# Shaping a minibinder for a fungal diphosphoinositol-polyphosphate diphosphatase

The binder covers a largely nonpolar patch on this fungal diphosphoinositol-polyphosphate diphosphatase: a loop presenting valine, proline and phenylalanine, and a helix bearing leucines and a glutamate.

Target: MVGNGGFVYRSSFPKPENFPYLQELKLKSIITLVSETHPAENNEFMRQNGIKHFQIGMPGNKVPFVNFSDEKISTALRIILDRRNHPILIHCNKGKHRTGCVVGCLRKVQAWSLTLILDEYRHFAGPKSRALDQLRIELYREEACMGSAKQWGWVPPSVMPPGCSIQECDDECTGTIDETVNLPAVRA

Starting binder, 67 residues: GESFKELFSSAEAKEEYEEYKNDPEFQALAERIGKENGVDDPEDARKSLFYLYRQNGPAVLEKLKAQ

Modelled complex:
């Protein structure tokens, strides 16, 4: 865990055997990208640890193929960019597809090159990489989140008026801050 | 843009779809994308790919083929 403003973590769906590890992360929040009702033990874990739960259900890539809108991605990103929610965990079922799309779109907000973004996506999705996920990342219009990104210090304030102080965003947020939680017992 | 349901109500779109539906390269792309995403019905996969093309323009098919 690094400084004030915390970490953004990614994972597959947490199971009870993962809870001791997740406790060590001192999470303030979890954002779930699937619509399924959480098991009772997951809800109890979050309650016992004071973890705020956000759920932005994103349908799978079924008919029609484009499974979630820019609006849903932007809603999730505004939560993730808000450093008051950090440390935050992002997850779906396998931690590859919906999570990979949202993280890829976050990297666009951070002004990463598309090549680097898609390399990161393929790294986590591996042989399960999907063309539609990569296309979704390419098509995402990050302008919707640039206000939040500036507010929470994810981008340089080069267009800020002189009265707007960089000191309000002077923690470690000016670089790329991300740490992936690979939950070995959860992966098949 | 048009919704998925509204798209296939248009005579113009139906005619264009018939051209793409019968193109072997389009068929193969739709099959690959369908398999990646658990869409087993070939017609559903083709209609979904056609919808994606109509919403995003022709370059999207080339982008998907390159992957």
């Amino acid at each position: 865990m690094v400084g004030n403003g915390g970490f953004v973590y990614r994972s597959s769906f947490p199971k009870p055997e993962n809870f001791p590890y997740l406790q060590e992360l001192k999470l303030k929040s979890i954002i779930t990208l699937v619509s399924e009702t959480h098991p009772a033990e997951n809800n109890e874990f979050m309650r016992q640890n004071g973890i705020k739960h956000f759920q932005i259900g994103m349908p799978g890539n079924k008919v029609p193929f484009v499974n979630f809108s820019d609006e849903k991605i932007s809603t999730a990103l505004r939560i993730i960019l808000d450093r008051r929610n950090h440390p935050i965990l992002i997850h779906c079922n396998k931690g590859k597809h919906r999570t990979g799309c949202v993280v890829g779109c976050l990297r666009k907000v951070q002004a990463w090159s598309l090549t680097l973004i898609l390399d990161e996506y393929r790294h986590f999705a591996g042989p399960k990489s999907r063309a539609l996920d990569q296309l979704r990342i390419e098509l995402y219009r990050e302008e919707a989140c640039m206000g939040s990104a500036k507010q929470w210090g994810w981008v340089p304030p080069s267009v800020m008026p002189p009265g707007c102080s960089i000191q309000e965003c002077d923690d470690e947020c000016t670089g790329t801050i991300d740490e992936t939680v690979n939950l070995p017992a959860v992966r098949a | 843009g048009e919704s998925f349901k509204e798209l296939f109500s248009s005579a113009e779109a139906k005619e264009e779809y018939e051209e793409y539906k019968n193109d072997p390269e389009f068929q193969a792309l739709a099959e690959r994308i369908g398999k990646e995403n658990g869409v087993d019905d070939p017609e559903d996969a083709r209609k979904s790919l056609f919808y994606l093309y109509r919403q995003n323009g022709p370059a999207v098919l080339e982008k998907l083929k390159a992957q």

All structures and outcomes here are computed, not measured at the bench. Each candidate mutates the parent, the best design so far, and replaces it only where stated.

## 1. Leu52 to Phe, Lys63 to Glu, Leu64 to Arg

All three binder residues touch target Leu135, and Lys63 pairs with target Glu138. What do a ring and altered charges do?

Result: Binding is predicted to weaken. The binder shifts, and Phe52 reaches more residues, but the salt bridge disappears and Arg64 only grazes the target. Those losses probably outweigh the gain.

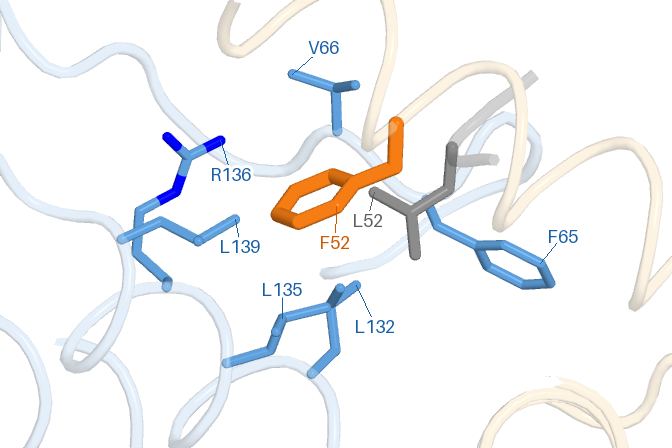
Leu52 (gray) to Phe (orange), with target Val66, Leu132 and Leu135 (blue). These views use one predicted model apiece and draw its polar contacts as dashes; the text counts only contacts that most of the models share.

## 2. Glu36 to Gln, Asn37 to His, Ser48 to Asp

Glu36 hydrogen-bonds to target Arg130 and Ala131, and Asn37 to target Asn61, while Ser48 rests on target Pro64 and Phe65. Will other polar residues serve?

Result: The set is predicted to be deleterious. Gln36 keeps its bonds, but His37 trades its bond for packing. Asp48 puts charge against nonpolar residues, which may be costly.

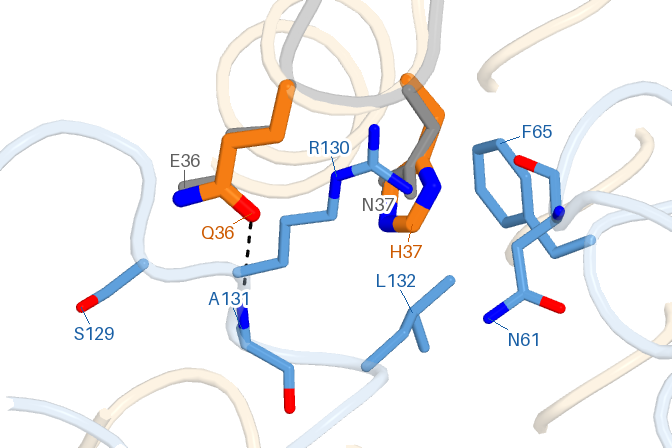
Asn37 to His and Glu36 to Gln, near target Asn61, Phe65 and Arg130.

## 3. Phe4 to Pro, Ile33 to Val, Asn56 to His

Phe4 covers target Val63 and Pro64, Ile33 meets target Phe65 and Leu132, and Asn56 grazes target Leu139. How does this combination fare?

Result: It is less likely to bind, by the model. His56 settles against Leu139, but Pro4 disengages and Val33 loses Phe65, suggesting that covering the target loop matters.

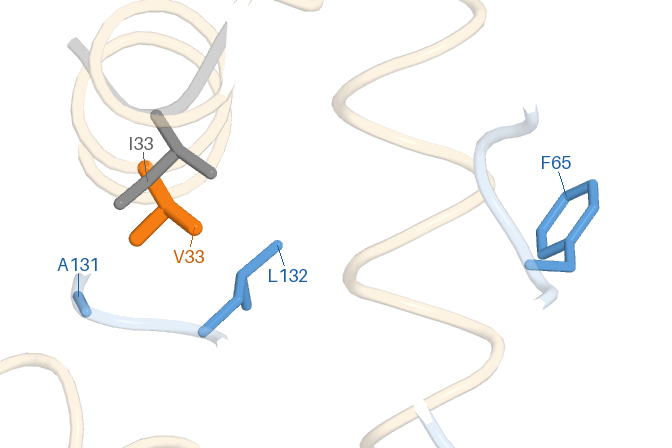
Ile33 to Val, near target Phe65 and Leu132.

## 4. Asn37 to Ala, Leu49 to Phe, Tyr51 to Trp

These contact target Asn61, Phe65 and Pro64, respectively. What if the amide goes and the others grow?

Result: The mutations are predicted to destabilize the complex. Ala37 touches Phe65 but loses the Asn61 hydrogen bond, Phe49 only brushes Phe65, and Trp51 stays on Pro64. The bulk apparently fails to compensate.

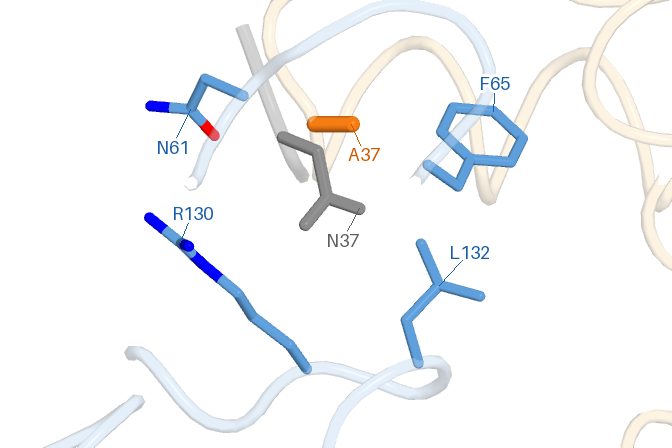
Asn37 to Ala, near target Asn61 and Phe65.

## 5. Phe4 to Tyr, Lys63 to Arg

Phe4 lies on target Val63 and Pro64, and Lys63 on target Leu135 and Glu138. Do close relatives make a difference?

Result: The pair is predicted to be neutral. Contacts persist, plausibly because the ring and positive charge do.

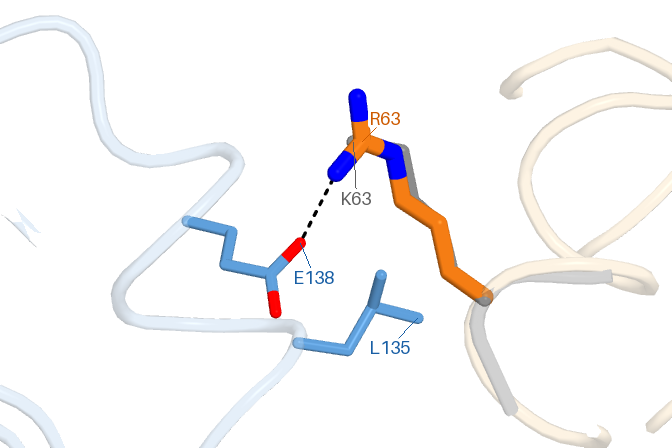
Lys63 to Arg, near target Leu135 and Glu138.

## 6. Val39 to Ala, Leu49 to Met, Gln67 to His

Val39 touches target Lys62, Val63 and Phe65, Leu49 shares Phe65, and Gln67 meets target Ala131 and Gln134. What follows from reshaping all three?

Result: Binding is predicted to strengthen greatly, and this becomes the parent. His67 adds packing on target Leu135 and a hydrogen bond to target Glu138. Met49 moves to target Leu132, and Ala39 keeps only Phe65. Binder Ser48 now bonds to the target's Pro64 backbone, although Asn37 loses its bond. A better-seated loop and firmer hold on the helix may both contribute.

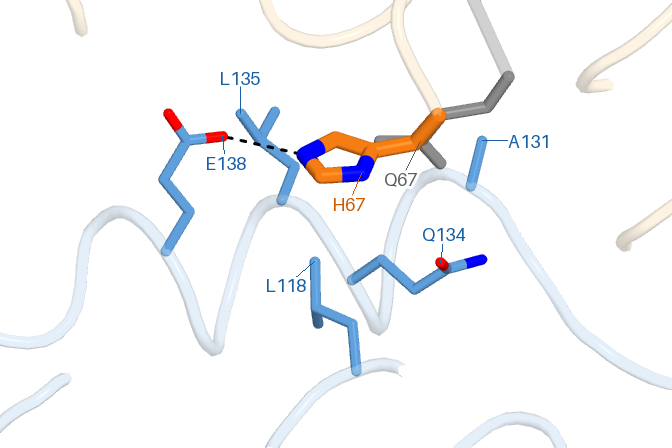
Gln67 to His, near target Gln134, Leu135 and Glu138.

## 7. Asn37 to Gln, Ser48 to Trp, Asn56 to Val

Asn37 now touches target Phe65, Ser48 bonds to target Pro64, and Asn56 skims target Leu139. Does more nonpolar surface help?

Result: The model finds binding less likely. Gln37 adds target Leu132. Trp48 lies on the loop without the hydrogen bond, while binder Phe4 and Ala39 lose contact, perhaps crowded out.

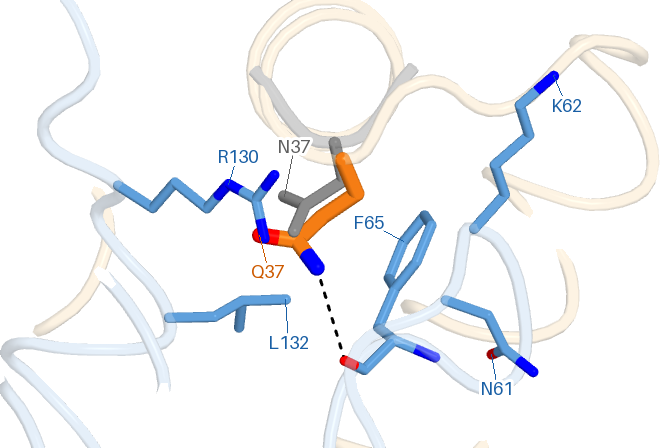
Asn37 to Gln, near target Phe65 and Leu132.

## 8. Arg32 to Lys, His67 to Asn

Arg32 hardly reaches target Ala131, while His67 contacts target Ala131, Gln134, Leu135 and Glu138. How do smaller side chains do?

Result: They are predicted to be strongly deleterious. Lys32 remains peripheral, whereas Asn67 loses Leu135 and the Glu138 hydrogen bond, the likelier cause.

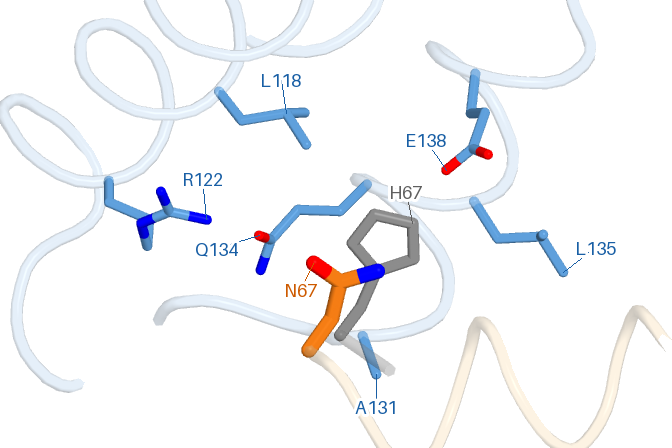
His67 to Asn, near target Leu135 and Glu138.

## 9. Ala39 to Val, Ser48 to Ala, His67 to Gln

Ala39 touches target Phe65, while Ser48 and His67 bond to target Pro64 and Glu138. What comes of two reversions and removing a hydroxyl?

Result: This candidate is far less likely to bind, by the model. Its placement is too uncertain to read contacts, though Ala48 cannot make serine's hydrogen bond.

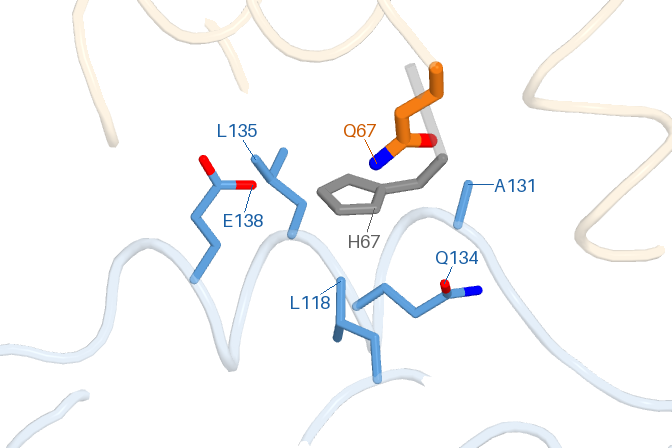
His67 to Gln, near target Gln134 and Glu138.

## 10. Asp44 to Gly, Leu52 to Arg, Leu64 to Phe

Asp44 touches target Val63, and both leucines meet target Leu135, with Leu64 also on target Ala131 and Leu132. How are flexibility, charge and bulk received?

Result: Severe destabilization of the complex is predicted, with no reliable pose to explain it. Glycine may loosen its helix, and arginine or phenylalanine may fit poorly among the leucines.

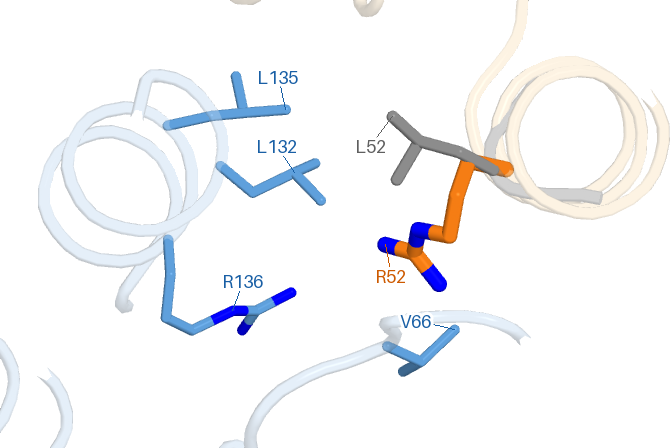
Leu52 to Arg, overlaid on the parent's pose, near target Leu132, Leu135 and Arg136.

## 11. Glu36 to Leu, Leu64 to Tyr

Glu36 bonds to target Arg130 and Ala131, and Leu64 sits against the target helix. Can one lose polarity while the other gains it?

Result: Binding is predicted to weaken sharply, and the binder cannot be placed confidently. Leucine's side chain cannot hydrogen-bond, and tyrosine may be too large.

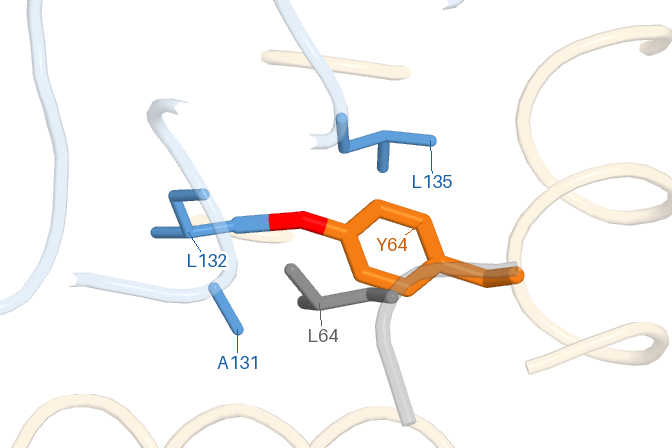
Leu64 to Tyr, near target Ala131, Leu132 and Leu135.

## 12. Ala45 to Leu, Met49 to Lys

Ala45 brushes target Phe65, and Met49 rests on target Leu132. What do a branch and an amine bring?

Result: They are predicted to be highly deleterious. No dependable arrangement emerges, but crowding near Phe65 or burying lysine's charge could be responsible.

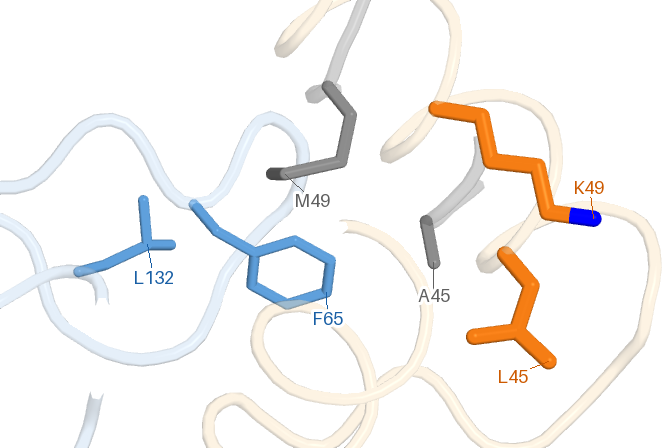
Met49 to Lys and Ala45 to Leu, overlaid on the parent's pose, near target Phe65 and Leu132.

## 13. Phe4 to Tyr, Asn37 to Gln

Phe4 covers target Val63 and Pro64, and Asn37 touches target Phe65. How do these previously tried mutations behave together?

Result: The pair is predicted to be beneficial, giving a new parent. Tyr4 keeps the ring's contacts, while Gln37 holds Phe65, adds target Leu132 and hydrogen-bonds to target Asn61. Glutamine's reach probably helps and may have been masked by Trp48 in candidate 7, though neither mutation is tested alone.

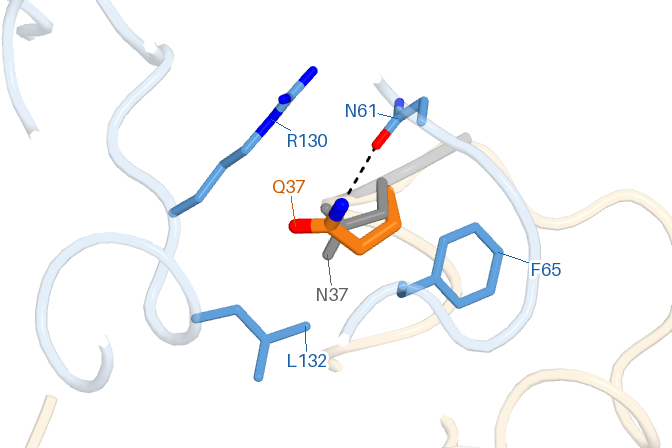
Asn37 to Gln, near target Asn61, Phe65 and Leu132.

## 14. Ala45 to Ser, Asn56 to Lys

Ala45 has no consistent contact, and Asn56 grazes target Leu139. Does added polarity matter?

Result: Predicted binding is essentially unchanged. Ser45 skims target Phe65 and Lys56 finds no lasting partner, so both seem peripheral.

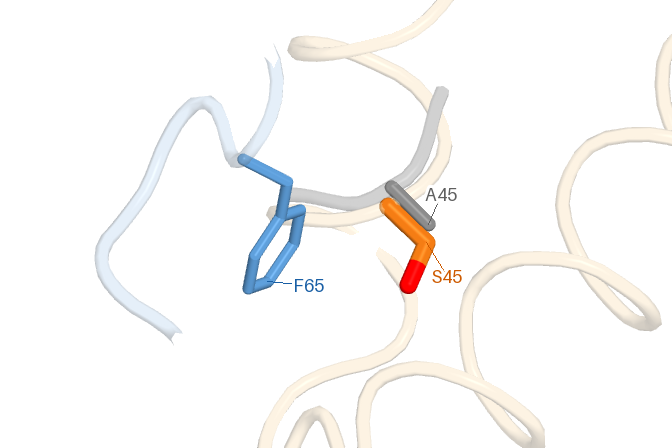
Ala45 to Ser, near target Phe65.

## 15. Glu36 to Asp, Ala39 to Val, Lys63 to Glu

Glu36 bonds to the target's Ala131 backbone, Ala39 touches target Phe65, and Lys63 pairs with target Glu138. What happens when sizes change and a charge flips?

Result: The mutations are predicted to destabilize the complex greatly. The shorter Asp36 loses its bond, and Glu63 probably repels Glu138. Val39 regains loop contacts as Ser48 loses its hydrogen bond, hinting that valine obstructs it.

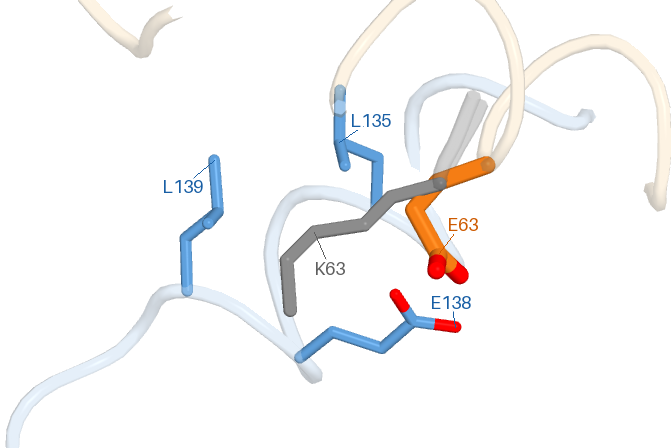
Lys63 to Glu, near target Leu135 and Glu138.

## What this target wants

Candidate 13 is best overall and far more likely to bind than the start, by the model. It carries Phe4 to Tyr, Asn37 to Gln, Val39 to Ala, Leu49 to Met and Gln67 to His.

Final binder: GESYKELFSSAEAKEEYEEYKNDPEFQALAERIGKEQGADDPEDARKSMFYLYRQNGPAVLEKLKAH

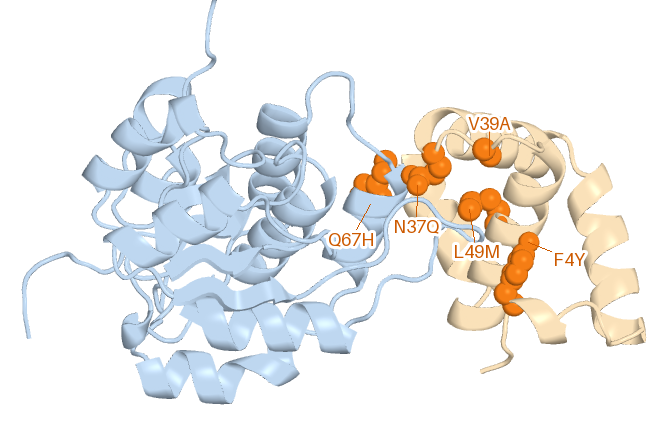
The final complex, with the target pale blue, the binder pale orange and mutated side chains as orange spheres.

Because mutations come in groups, individual preferences are inferred. Against the target loop, the predictions favor an aromatic ring at binder position 4, glutamine at 37, a small alanine at 39 and a hydrogen-bonding serine at 48. Along the target helix, they favor nonpolar, nonaromatic side chains at 33, 49, 52 and 64, with glutamate at 36 reaching the backbone. Target Glu138 is best met by histidine at 67 and a positive charge at 63.

They disfavor charge at 48, 49, 52 or 64, large rings at 48 or 64, and an acid at 63.